Researcher: The target is a PAS domain-containing protein from unclassified Elusimicrobiota: MIKNIQEYYRCILDNLTGGLVSVDLNGKVVYLNPMAGKILRLEADTCCTEMQYEKAFEAFPALKDVIRETIETGKCVRRAEISIMHANTPLVIGYSTMLVKNHEGTELGVTVIFQDISFVNKK

The starting binder is a nanobody, numbered sequentially along its chain: QVQLQESGGGLVQAGGSLRLSCAASGNTDDIAATGWYRQAPGKERELVAGITSQGIIIYADSVKGRFTISRDNAKNTVYLQMNSLKPEDTAVYYCAVLSWPENPFEGYNEYWGQGTQVTVSS

Modeller: Every structure and effect here is computed by a prediction model, and none is measured.

Researcher: Take I56D with W100Y. Binder Ile56 in CDR2 rests on target Val92, and Trp100 in CDR3 on target Arg79 and Gly94. Favourable or unfavourable for binding?

Modeller: Unfavourable, by prediction, and the mutant has no reliable pose. Aspartate may suit greasy Val92 poorly, or tyrosine may cover less of the strands.

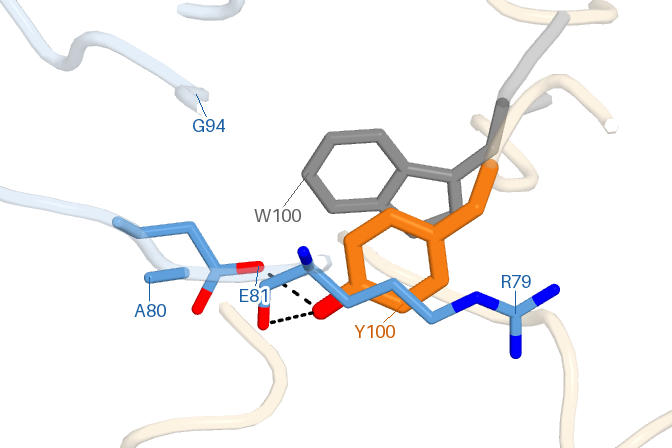
W100Y near target Arg79 and Gly94, with the old side chain gray, the new one orange and target residues blue. Only one of the repeated predictions is pictured each time, with dashes for its possible hydrogen bonds; the text goes by what most predictions agree on, which may be fewer bonds.

Researcher: In CDR3, Pro104 grazes target Ile113 and Gln115, while Phe105 lies against target Leu16 and Ile113. After P104Y and F105W, does the binder attach better?

Modeller: No, it is predicted to attach less well, with its placement uncertain. Two larger rings may crowd this patch.

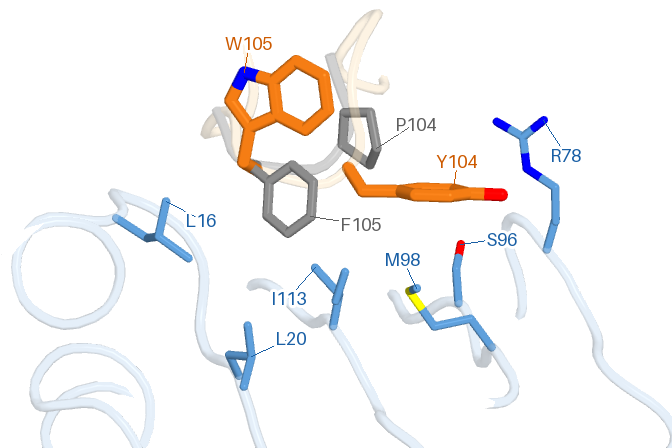
F105W and P104Y near target Leu16, Leu20 and Ile113.

Researcher: Say we pair F105N with I51V in CDR2, where Ile51 just brushes target Phe119. Gain, loss or no real change?

Modeller: A large predicted loss, with no trustworthy pose. Polar asparagine is probably a poor partner for target Leu16 and Ile113, though I51V may contribute.

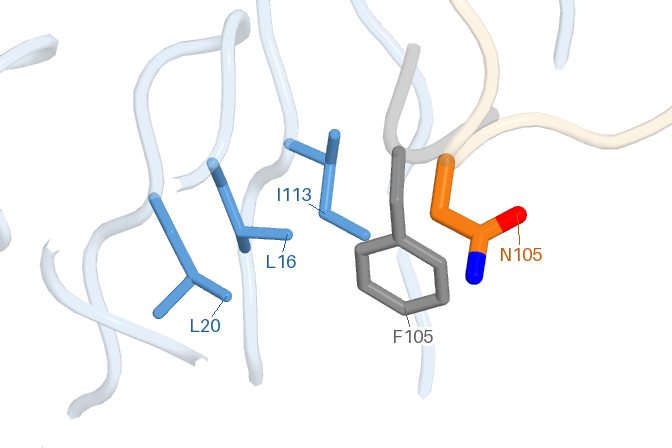
F105N near target Leu16, Leu20 and Ile113.

Researcher: Thr34 in CDR1 also skims target Phe119. Would T34K hurt, together with F105M at the Leu16 patch?

Modeller: Yes, the pair is predicted to hurt, and the docking is uncertain. Methionine keeps the greasiness but is floppier, and lysine adds charge near a target ring. Either could matter.

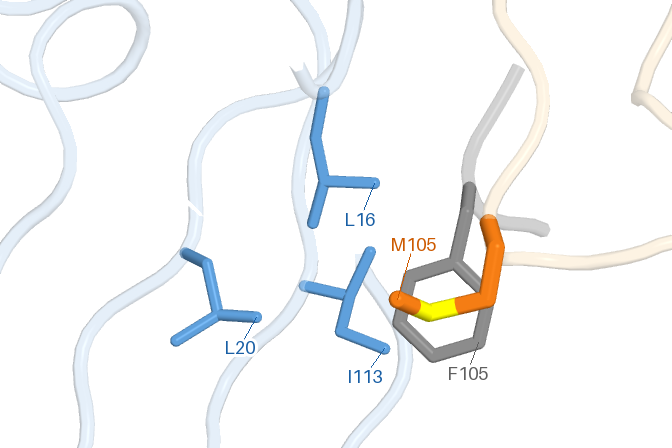
F105M near target Leu16, Leu20 and Ile113.

Researcher: Are T34F and W100E favourable, changing that light Phe119 contact and the ring lying on target Arg79 and Gly94?

Modeller: Unfavourable in the model, with no dependable pose. Glutamate could in principle pair with Arg79, but probably cannot replace tryptophan's broad face.

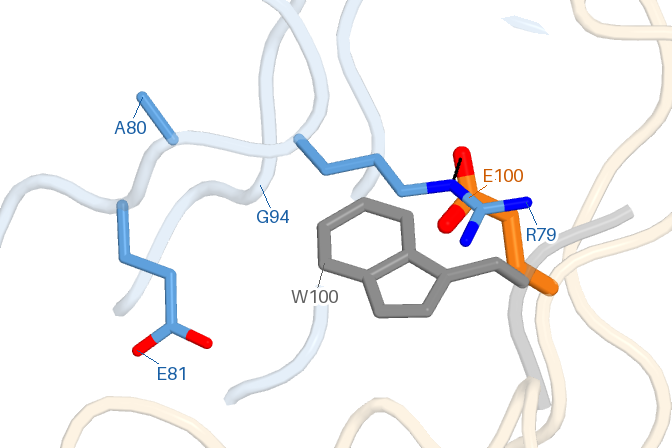
W100E near target Arg79, Glu81 and Gly94.

Researcher: Leu98 in CDR3 sits against target Ile117 and Phe119. With L98I, plus T34L at the edge of Phe119, is attachment better?

Modeller: No, it is predicted to be about as before. Both positions keep their contacts, presumably because the swaps are mild. Binder Leu47 also reaches target Val120, but the running best stays.

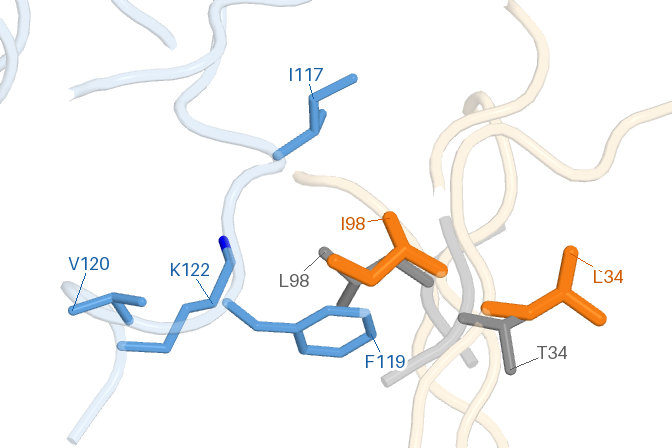
L98I and T34L near target Ile117 and Phe119.

Researcher: Thr52 in CDR2 hydrogen-bonds to target Glu81 and touches Ile117. The backbone of Glu106 in CDR3 bonds to target Gln115. Gain or loss from T52K with E106R?

Modeller: A large computed loss, without a credible pose. Lysine complements Glu81 in charge but may be too long for threonine's place. The charge reversal at 106 is another suspect.

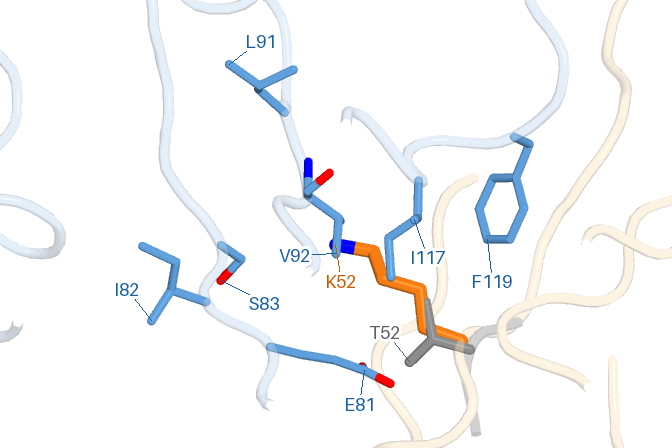
T52K laid onto the earlier design's pose, near target Glu81, Val92 and Ile117.

Researcher: Would I51L and G107S hurt? Ile51 grazes target Phe119, and Gly107 in CDR3 makes a backbone hydrogen bond to target Thr17.

Modeller: No, the model expects no real effect. Ser107 still bonds to Thr17, while Leu51 has no consistent contact. CDR3 picks up target Arg78 and Glu81, but binder Glu110 loses its salt bridge to target Lys122, so the changes may cancel.

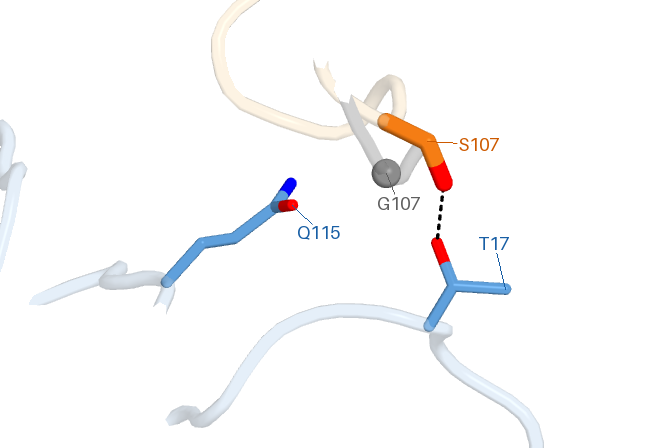
G107S near target Thr17 and Gln115.

Researcher: Ala33 in CDR1 nestles against target Phe119. Is A33Y favourable alongside F105M at the Leu16 patch?

Modeller: Unfavourable, as predicted, and the binder has no settled position. Tyrosine may be too bulky there, but F105M clouds the blame.

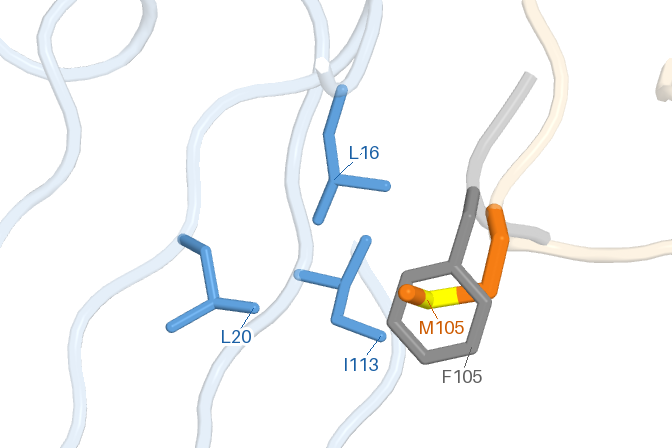
F105M near target Leu16, Leu20 and Ile113.

Researcher: With P104A and F105M, both at residues touching target Ile113, does it attach better?

Modeller: No, less well in the prediction, again with an unreliable pose. Losing proline may loosen the loop. Every Met105 mutant so far fares worse, which casts suspicion on methionine without isolating it.

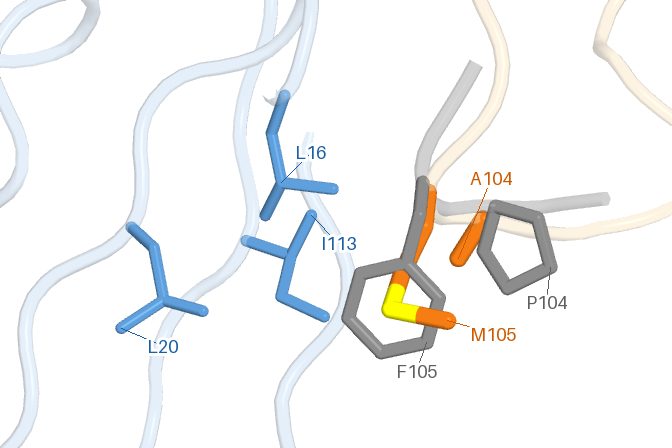
F105M and P104A near target Leu16, Leu20 and Ile113.

Researcher: Say we combine F105I at the Leu16 patch with Y108L in CDR3, where Tyr108 leans on target Gln115 and Ile117. Gain or loss?

Modeller: A predicted gain, and this becomes the running best. Leu108 keeps both contacts. Ile105 keeps Leu16, drops Ile113 and bonds backbone to backbone with target Gly18. Binder Trp100 and Pro104 now engage Gln115, so smaller side chains may let the loop settle closer.

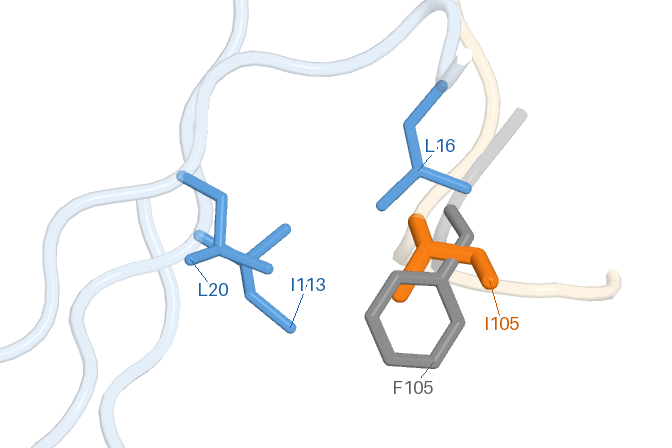
F105I near target Leu16, Leu20 and Ile113.

Researcher: Asp30 in CDR1 forms a salt bridge with target Arg79, and Gly50 in CDR2 scarcely meets target Phe119. Would D30S with G50K hurt?

Modeller: Yes, they are predicted to hurt. Ser30 only grazes Arg79. Lys50 bonds to the backbone of Phe119, but binder Ala33 and Leu47 lose that residue, suggesting lysine's bulk displaces it.

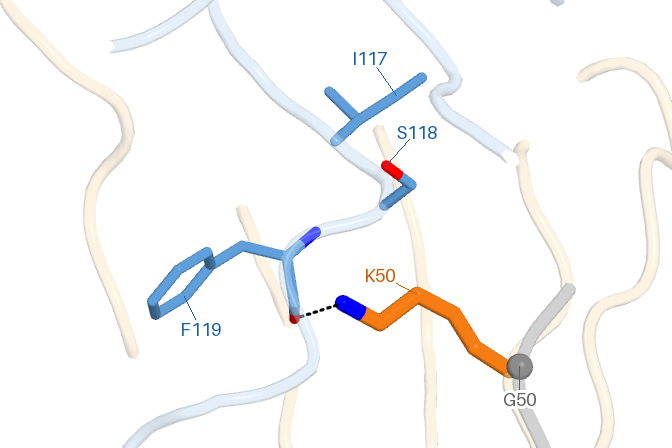
G50K near target Ile117, Ser118 and Phe119.

Researcher: Are I56R and I105F favourable? Ile56 touches target Val92, and Ile105 touches target Leu16 and Gly18.

Modeller: Favourable in the model, and both carry forward. Arg56 keeps Val92 and adds packing on target Ile82, a salt bridge to Glu81 and a hydrogen bond to Ser83. Phe105 retains the Gly18 bond and spreads across target Leu16, Leu20, Met98 and Ile113. Both seem to fit their surroundings more fully, so the credit is shared.

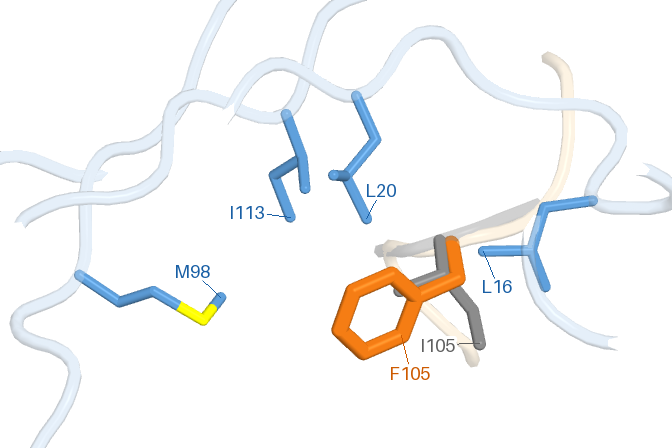
I105F near target Leu16, Leu20, Met98 and Ile113.

Researcher: After R56Q and L108Y, changing the partners of target Glu81 and of Gln115 and Ile117, is attachment better?

Modeller: No, it is predicted to be weaker. Gln56 keeps Ser83 and Val92 but loses Glu81. Tyr108 touches the same residues as leucine, yet the neighbouring loop contacts with target Gln115 and Gly18 vanish. That hints that leucine helps seat CDR3.

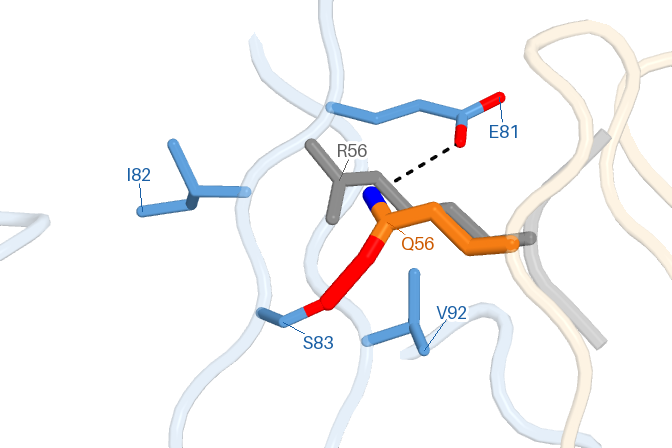
R56Q near target Glu81, Ser83 and Val92.

Researcher: Leu98 presses on target Ile117 and Phe119, while Pro104 touches target Ile113 and bonds through its backbone to Gln115. Gain or loss from L98P with P104L?

Modeller: A predicted loss. Pro98 merely brushes Ile117, and Leu104 makes only glancing contacts. Moving a proline probably reshapes the loop, and new contacts between binder Tyr37 and target Val120 do not compensate.

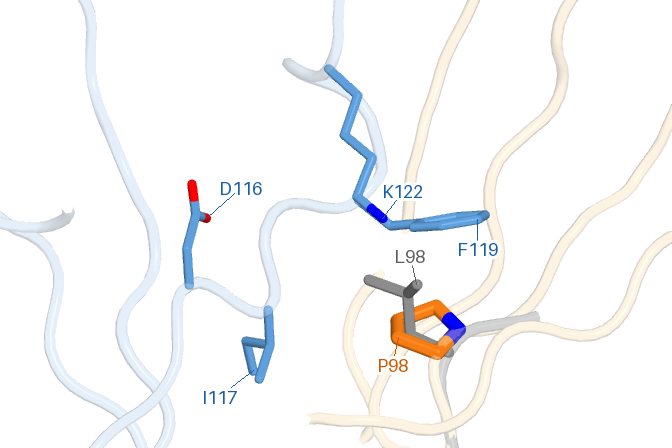
L98P near target Ile117 and Phe119.

Researcher: Would A33L and S53G hurt? Ala33 meets target Phe119, and Ser53 in CDR2 bonds to target Glu81 through both backbone and side chain.

Modeller: No, they are predicted to help, giving a new running best. The pose shifts: Leu33 lies on target Ile117 and Ser118, and binder Tyr37 trades Phe119 for the Ser118 backbone. Gly53 keeps the backbone bond to Glu81. Leucine may reseat this target loop, though glycine could also permit the shift.

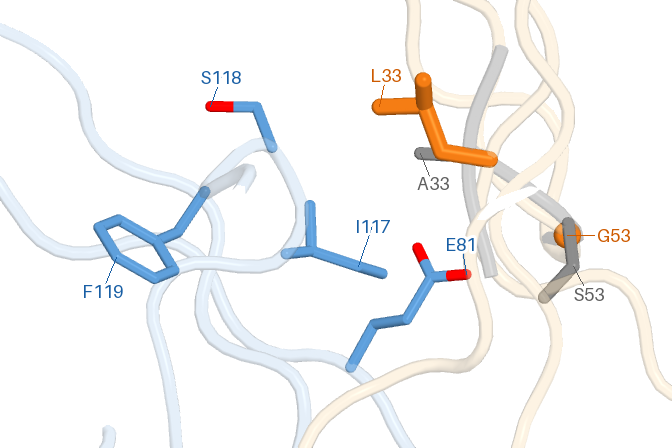
A33L and S53G near target Glu81, Ile117, Ser118 and Phe119.

Researcher: Are D30H and R56F favourable? They replace the salt bridges to target Arg79 and Glu81.

Modeller: Neither favourable nor unfavourable; the prediction looks neutral, so the running best stays. His30 lies against Arg79, and Phe56 covers target Glu81, Ser83 and Val92. Ring packing apparently offsets the lost charge pairs.

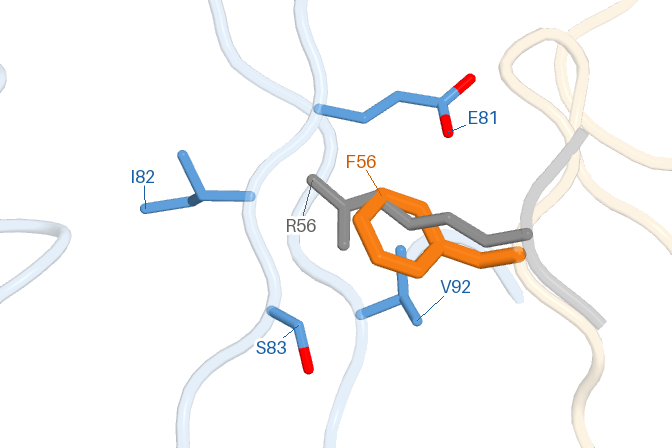
R56F near target Glu81, Ser83 and Val92.

Researcher: Arg56 holds target Glu81, Ser83 and Val92, and Leu98 now rests on target Ser118 and Val120. After R56P and L98I, does it attach better?

Modeller: No, far less well by prediction, with no convincing pose. Proline lacks arginine's reach and may distort CDR2. L98I was tolerated earlier, though before the pose shifted.

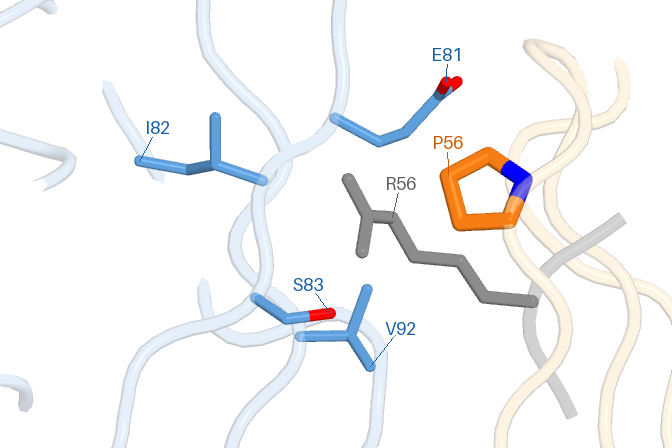
R56P near target Glu81, Ser83 and Val92.

Researcher: Which design is best overall?

Modeller: The one carrying A33L, S53G, I56R and Y108L, with Phe105 restored. It is predicted to bind far better than the start, with a confidently modelled interface.

Its sequence is: QVQLQESGGGLVQAGGSLRLSCAASGNTDDIALTGWYRQAPGKERELVAGITGQGRIIYADSVKGRFTISRDNAKNTVYLQMNSLKPEDTAVYYCAVLSWPENPFEGLNEYWGQGTQVTVSS

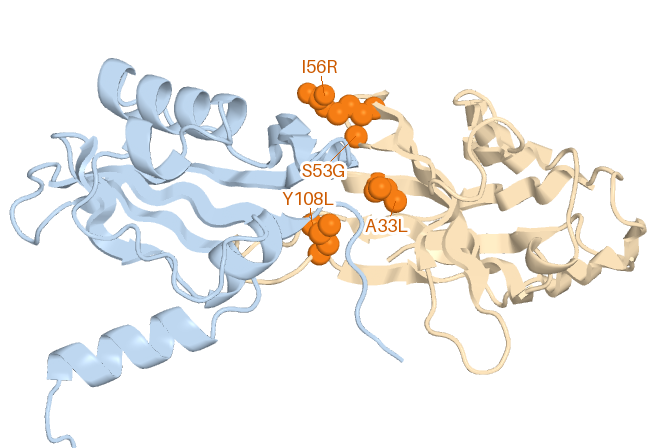
The final complex, with the target pale blue, the binder pale orange and side chains that differ from the start as orange spheres.

Researcher: What does this target want from a binder?

Modeller: On the target's strands, the predictions favour binder Trp100 over Arg79 and Gly94, with Thr52 and the backbones of 53 and 54 bonding to Glu81. Position 56 suits a large side chain spanning target Glu81, Ser83 and Val92, either arginine or, alongside His30, phenylalanine.

The hydrophobic patch of target Leu16, Met98 and Ile113 suits binder Phe105, with isoleucine also workable. Leucines at binder positions 33, 98 and 108 cover the target stretch from Gln115 to Val120.

The predictions discourage lysine at binder 34, 50 or 52, proline at 56 or 98, aspartate at 56, asparagine, methionine or tryptophan at 105, and replacing Trp100 or Pro104. Every swap comes paired with another, so each single preference remains an inference.